A surface that mixes greasy and charged side chains poses a chemical problem: a binder must cover the former without burying the latter unpartnered. The site here, formed by helices and loops of a YdeI/OmpD-associated family protein from Devosiaceae, sets aromatic rings and methionines beside acidic and basic groups. The binder is a nanobody. Every structure and change in binding described here comes from computation, not from measurement.

Target sequence: MEPFVAEALEQRGVRAQYDARPPYQRNDYLLWINKAKLDDTKQKRLAQMLDELENGGVYMNMAWNG

Starting nanobody: DVQLQESGGGLVQAGGSLRLSCAASGSISSLFMLGWWRQAPGKEREFVARIVIGVDSHLADSVKGRFTISIDSAENTLALQMNRLKPEDTAVYYCFAYDDDLYWGQGTQVTVSS

Folding the sequences together gives this model.
């Protein structure tokens, strides 16, 4: 996990929500954020992950019942 | 903009097999992930499987060991091989593709009779 992602999880207060996700979802978020070439795209993907963790019920913009 | 079209659904007896295909209008290799969800009548959509391009695949516990997800790069298609089908696998199966936007297919009906 990149430091800026770990810091963002703590600052948003959703680290526990992240840790509670299934392993495949956690890995998918990190790979997805890291694959972005542009910093603006990385920040948009990071913000989406944080919002989905905070609100729950969503994984990569797909409804999830977990 | 990615357009997806599922095929290969139908009626099959319990214990049988089906292979679903999902044709994509754009290059699959440029996407982050593709996969399958299903929706049985009166139920919420259920995750079935996904593949992260060039990385790995994951299947839901309910289908693990019976279903296989794969990509045919030459045909530009996603596939779902479904073996040892059960009545509880009856659903509309939806292909999805994801990068920064989420794209869905129209769905293909799979019906498993006892």

Numbering runs sequentially along each chain, without an antibody scheme. Replacements are always in the binder, and target residues are marked as such. Each mutant is made from, and compared with, the parent: the best design so far.

## Mutant 1

In CDR3, D99 forms a salt bridge with target R45 and a backbone hydrogen bond to target W32, while L102 rests against target M62. Does changing D to M at position 99 and L to F at position 102 weaken binding?

Result: Yes, predicted binding weakens. F102 spreads across target M60, N61 and M62. M99 keeps the backbone bond and meets target K35, but cannot form the salt bridge, a possible cost.

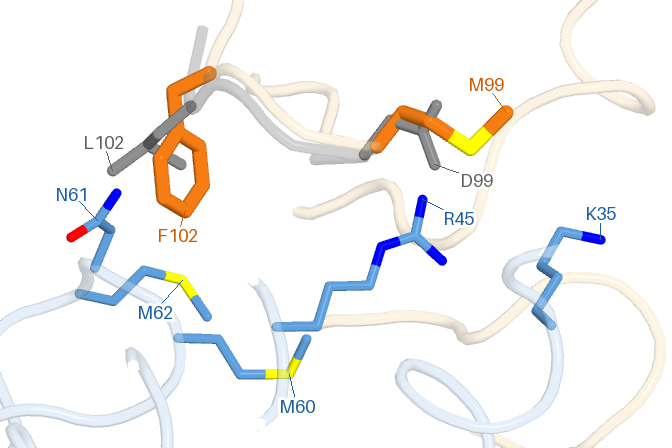
D to M at 99 and L to F at 102 beside target K35, R45 and M60 to M62, with old side chains gray, new ones orange and target residues blue. Throughout, dashed lines are the polar contacts of just the one model drawn; the text follows the consensus of the predictions, so the two can differ.

## Mutant 2

F32 in CDR1 nestles among target D28, L31, W32, K35 and M60, and L102 touches target M62. Do F to S at position 32 and L to M at position 102 weaken the interaction?

Result: Yes, the predicted interaction is far weaker, and the mutant cannot be placed reliably on the target. Small, polar serine probably leaves the ring's hydrophobic patch uncovered.

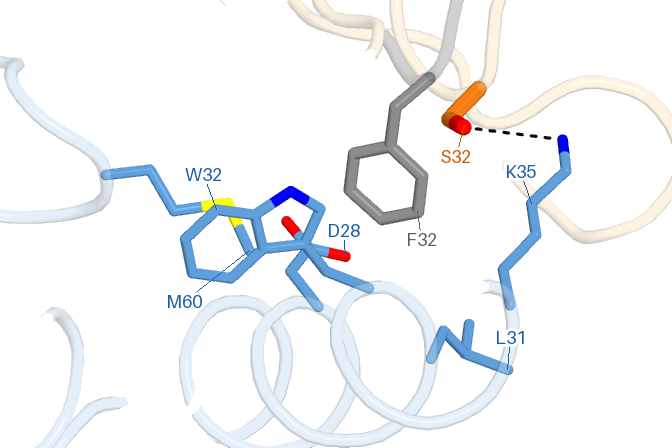
F to S at 32, with target D28, L31, W32, K35 and M60.

## Mutant 3

With F32 on that patch and L102 against target M62, what do you predict for target engagement after F to L at position 32 and L to M at position 102?

Result: Probably weaker engagement. L32 keeps target L31, W32 and M60 but loses D28 and K35, while M102 still touches target M62. Only position 32 differs from mutant 2, so leucine appears to be a better substitute than serine, probably because it is larger and hydrophobic.

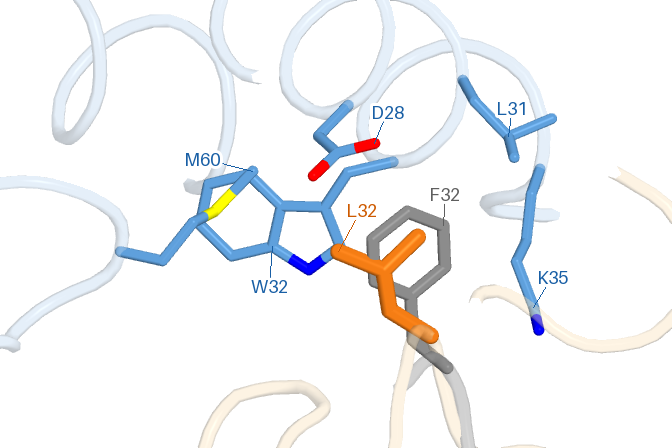
F to L at 32, with target D28, L31, W32, K35 and M60.

## Mutant 4

Like F32, Y98 in CDR3 lies against target W32 and M60, and it also hydrogen-bonds to target Q48. Does changing F to L at position 32 and Y to Q at position 98 weaken binding?

Result: Yes, in the model it does. L32 again covers less than the ring, and Q98 retains only target M60. Thinner coverage around target W32 may be responsible.

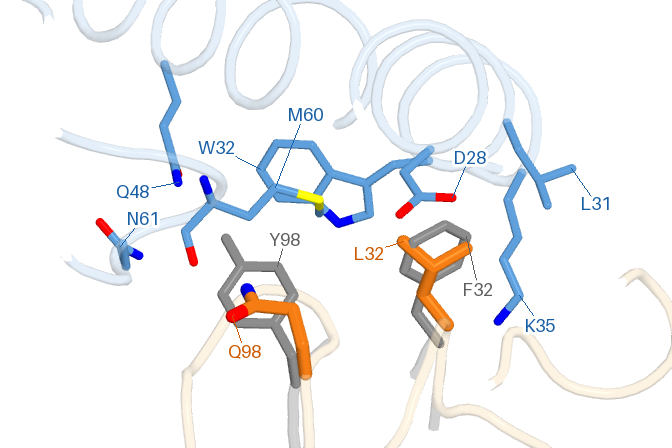
F to L at 32 and Y to Q at 98, near target L31, W32, Q48 and M60.

## Mutant 5

D101 in CDR3 has no consistent contact with the target. Does D to E at position 101 weaken the interaction?

Result: No, the predicted interaction is essentially unaffected, and the parent stays. E101 keeps the charge and likewise finds no lasting partner.

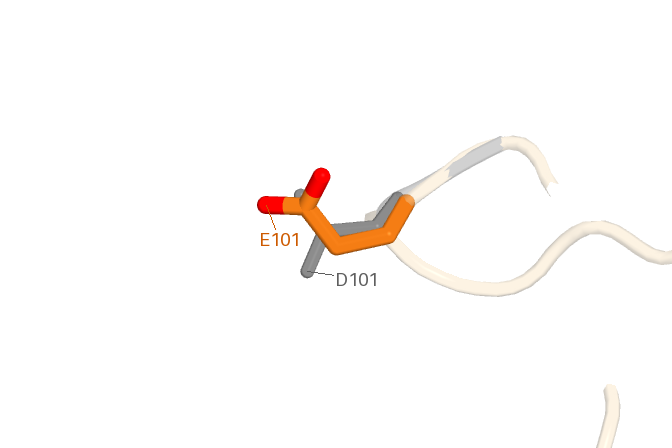
D to E at 101, with no target residue near enough to draw.

## Mutant 6

Y98 contacts target W32, Q48 and M60, and its CDR3 neighbor D100 forms a salt bridge with target R45. What do you expect for engagement after Y to L at position 98 and D to V at position 100?

Result: Probably weaker engagement. L98 touches only target M60, and V100 merely grazes target R45. Neither side chain can hydrogen-bond, which may suit this polar edge poorly.

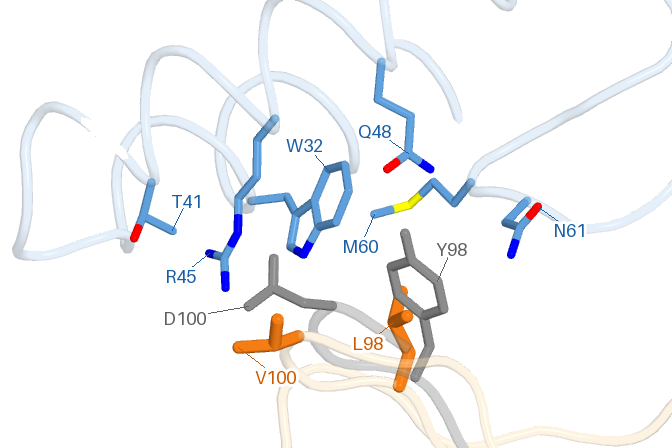
Y to L at 98 and D to V at 100, near target W32, R45, Q48 and M60.

## Mutant 7

The rings of F32 and Y98 both contact target W32 and M60. Does changing F to N at position 32 and Y to I at position 98 weaken binding?

Result: Yes, predicted binding falls sharply, and no trustworthy bound arrangement emerges. Losing both rings plausibly strips much of the cover from those target residues.

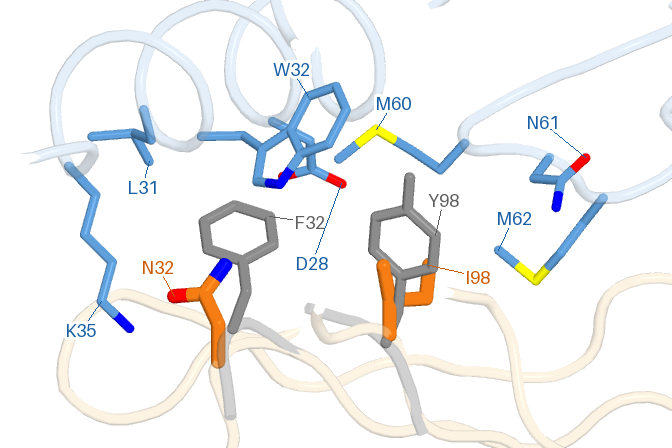
F to N at 32 and Y to I at 98, overlaid on the parent's pose near target L31, W32 and M60.

## Mutant 8

F32 covers the patch around target L31 and W32, while V52 in CDR2 just brushes target D28. Do F to W at position 32 and V to A at position 52 weaken the interaction?

Result: Yes, greatly in the prediction, and the binder's placement becomes uncertain. Tryptophan may be too bulky here, though the smaller residue at 52 could also contribute.

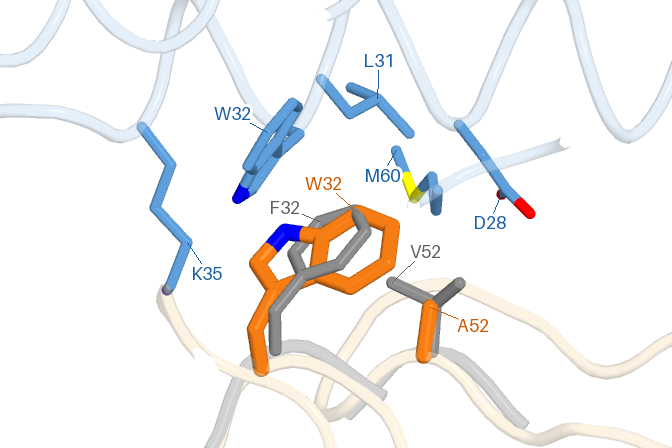
F to W at 32 and V to A at 52, with target D28, L31, W32, K35 and M60.

## Mutant 9

Y98 contacts target W32, Q48 and M60, while D99 bonds to target W32 and R45. What do you predict for engagement after Y to K at position 98 and D to E at position 99?

Result: Probably stronger engagement, and this mutant becomes the parent. K98 lies along target W32 and M60 and hydrogen-bonds to target N61. E99 keeps the earlier bonds and adds a salt bridge to target K35. Reach may help both: lysine offers a hydrocarbon stem with a polar tip, and glutamate extends farther than aspartate. Their contributions cannot be separated.

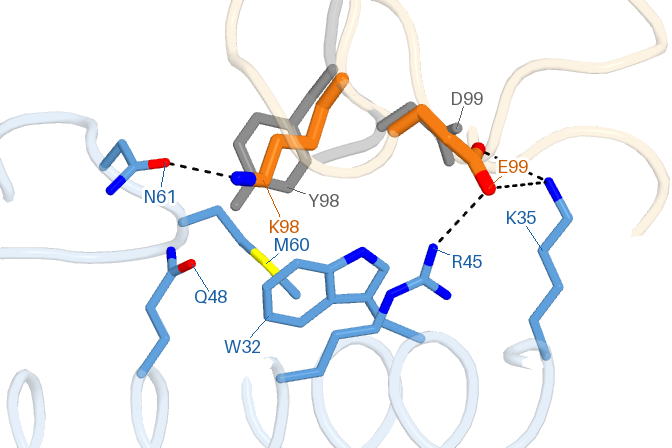
Y to K at 98 and D to E at 99, near target W32, K35, R45, M60 and N61.

## Mutant 10

In CDR2, V52 skims target D28 and H58 leans on target Y24. Does changing V to L at position 52 and H to N at position 58 weaken binding?

Result: Yes, weaker binding is predicted. L52 now presses against target D28, and N58 still touches target Y24. Crowding a carboxylate with hydrocarbon, or losing a ring beside the tyrosine, could explain the decline.

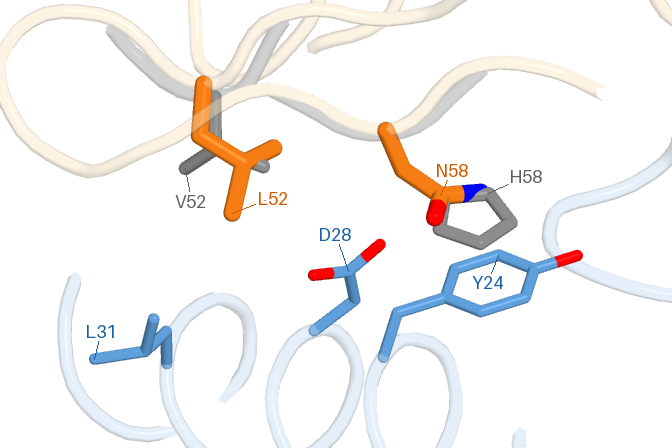
V to L at 52 and H to N at 58, with target Y24, D28 and L31.

## Mutant 11

F32 now contacts target D28, L31, W32 and K35, and F96 in CDR3 sits against target M62. Do F to R at position 32 and F to S at position 96 weaken the interaction?

Result: Yes, the computed interaction is much weaker, with no dependable binding geometry. Both hydrophobic rings give way to polar groups, and arginine may also be repelled by target K35.

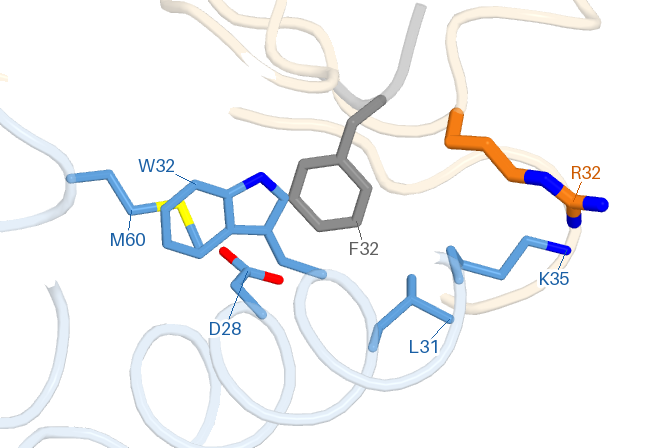
F to R at 32, with target D28, L31, W32, K35 and M60.

## Mutant 12

D100 pairs with target R45, and L102 now touches target N61 and M62. What do you expect for engagement after D to S at position 100 and L to F at position 102?

Result: Probably stronger engagement, and both replacements are carried forward. S100 hydrogen-bonds to target R45 and touches target K44. F102 keeps leucine's partners, perhaps covering them more fully. Elsewhere, the binder's framework R45 gains contacts with target N61 and M62, while E99 loses its bridge to target K35. F102 also appeared in mutant 1, so its presence alone does not guarantee a gain.

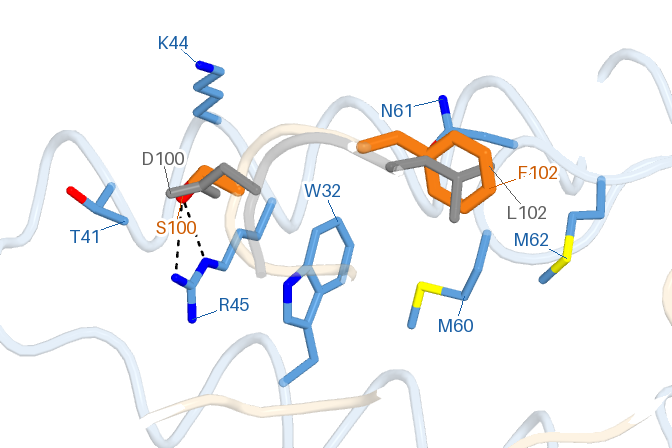
D to S at 100 and L to F at 102, near target K44, R45, N61 and M62.

## Mutant 13

L34 in CDR1 makes no lasting contact with the target. Does L to T at position 34 weaken binding?

Result: No, it is predicted to strengthen binding, and this mutant becomes the parent. T34 makes no steady contact either, so its contacts do not explain the gain. An indirect effect on loop shape is possible.

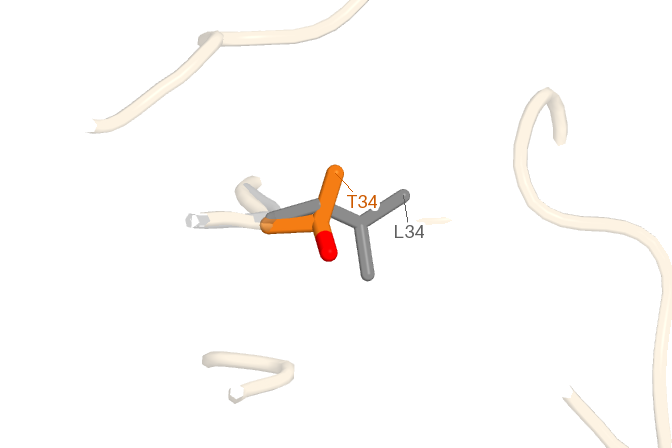
L to T at 34, with no target residue near enough to draw.

## Mutant 14

In this parent, E99 retains only its backbone bond to target W32, and D101 forms a salt bridge with target K44. Do E to S at position 99 and D to T at position 101 weaken the interaction?

Result: Yes, the modelled interaction weakens. S99 preserves the backbone bond, but T101 loses hold of target K44. Removing both negative charges beside a basic surface is a likely cause.

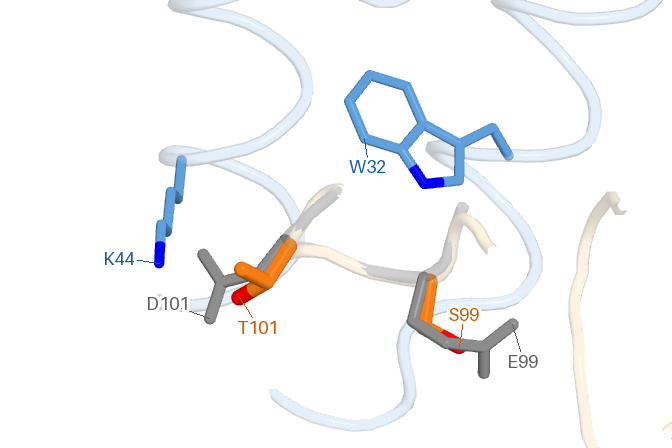
E to S at 99 and D to T at 101, with target W32 and K44.

## Mutant 15

S29 in CDR1 has no steady target partner, and S100 hydrogen-bonds to target R45. What do you predict for engagement after S to L at position 29 and S to D at position 100?

Result: Probably weaker engagement. L29 finds no partner, while D100 restores the salt bridge to target R45. Stripping water from another charge among acidic neighbors may cost more than the bridge returns, although L29 could act indirectly.

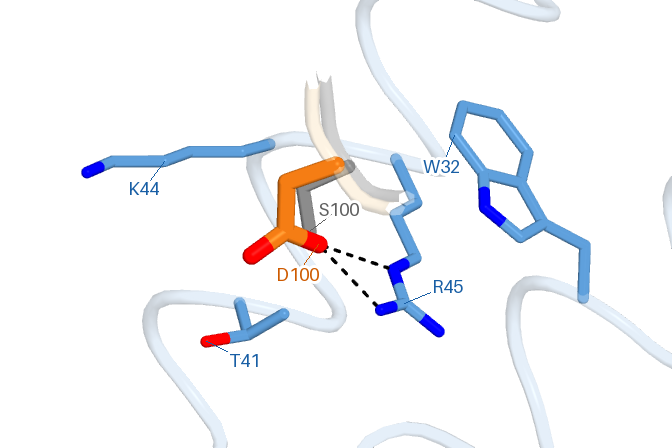
S to D at 100, with target W32, T41, K44 and R45.

## Mutant 16

F32 now rests on target L31 and W32, and S100 bonds to target R45. Does changing F to L at position 32 and S to N at position 100 weaken binding?

Result: Yes, predicted binding drops steeply, and the complex cannot be modelled with confidence. Leucine at 32 again accompanies a decline, and the larger asparagine may fit poorly where serine sat.

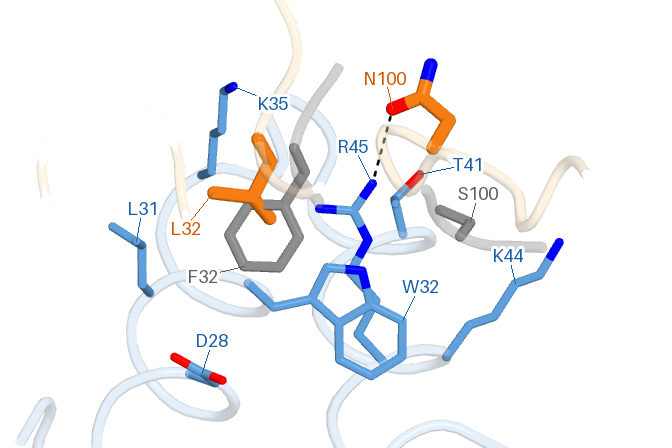
F to L at 32 and S to N at 100, near target L31, W32, K44 and R45.

## Mutant 17

F102 lies against target N61 and M62. Does F to L at position 102 weaken the interaction?

Result: Yes, the predicted interaction is far weaker, and this lone replacement shows that the ring matters in this parent. L102 touches the same residues, but the interface shifts. Some earlier contacts return, while binder M33 loses target M60, binder F47 loses target Y24, and binder R45 loses its backbone bond to target A63. The ring may help seat the whole nanobody.

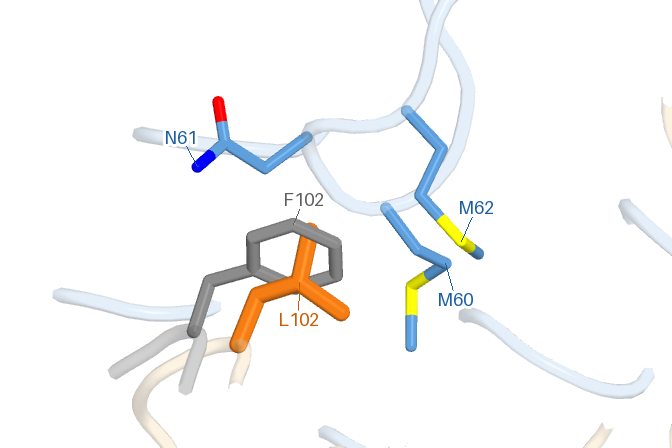
F to L at 102, with target M60, N61 and M62.

## Mutant 18

F96 touches target M62, and the backbone of E99 bonds to target W32. What do you expect for engagement after F to I at position 96 and E to I at position 99?

Result: Probably weaker engagement. Both contacts survive, but the bridge from D101 to target K44 and the backbone bond from binder R45 to target A63 disappear. The branched side chains may reshape CDR3, and the lost negative charge may also count.

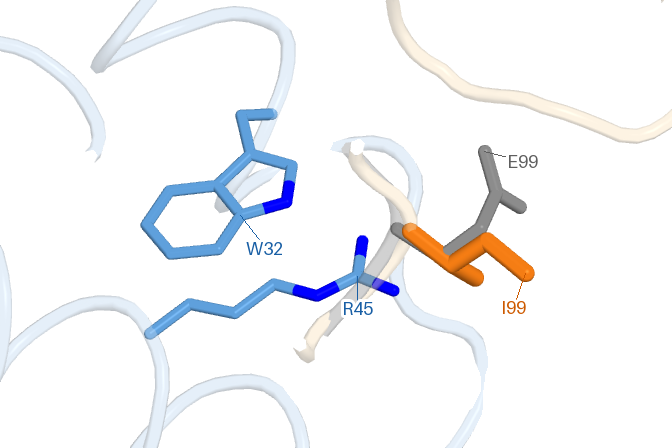
E to I at 99, with target W32 and R45.

## The final design

Mutant 13 is the best overall, with predicted binding far stronger than the starting design's and a confidently modelled interface. It carries L to T at position 34, Y to K at position 98, D to E at position 99, D to S at position 100 and L to F at position 102.

Final nanobody: DVQLQESGGGLVQAGGSLRLSCAASGSISSLFMTGWWRQAPGKEREFVARIVIGVDSHLADSVKGRFTISIDSAENTLALQMNRLKPEDTAVYYCFAKESDFYWGQGTQVTVSS

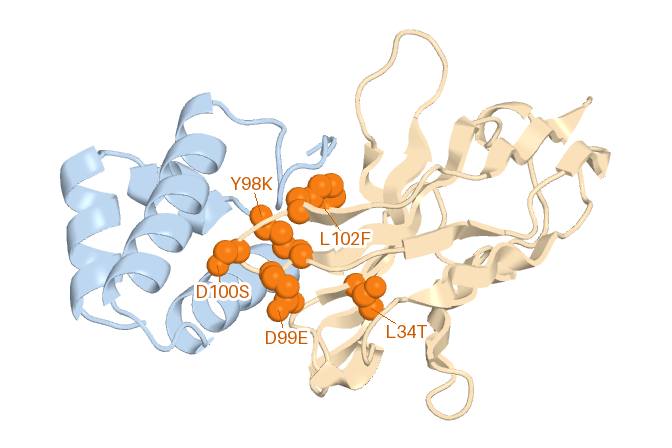
The final complex, with the target pale blue, the binder pale orange and side chains that differ from the start as orange spheres.

## What this target wants

The predictions favor phenylalanine at binder position 32, against target L31 and W32. Every mutant that replaces it fares worse, although each carries a second replacement. They also favor phenylalanines at 96 and 102 around target M62, with the most direct evidence at 102.

At 98, the favored design has a long side chain with a polar tip, which covers target W32 and M60 and hydrogen-bonds to target Q48 and N61. Facing the basic surface, it has acids at 99 and 101 flanking a small, neutral serine that bonds to target R45. Threonine at 34 is favored over leucine for reasons the contacts leave open.

Unchanged binder residues complete the modelled interface. R50 pairs with target D28, H58 meets target Y24, and framework W37, R45 and F47 hold the target loop around M62 and A63.

The predictions argue against giving up the phenylalanine rings, putting hydrophobic side chains at 98 to 100 in place of polar ones, or assuming that an extra salt bridge must help.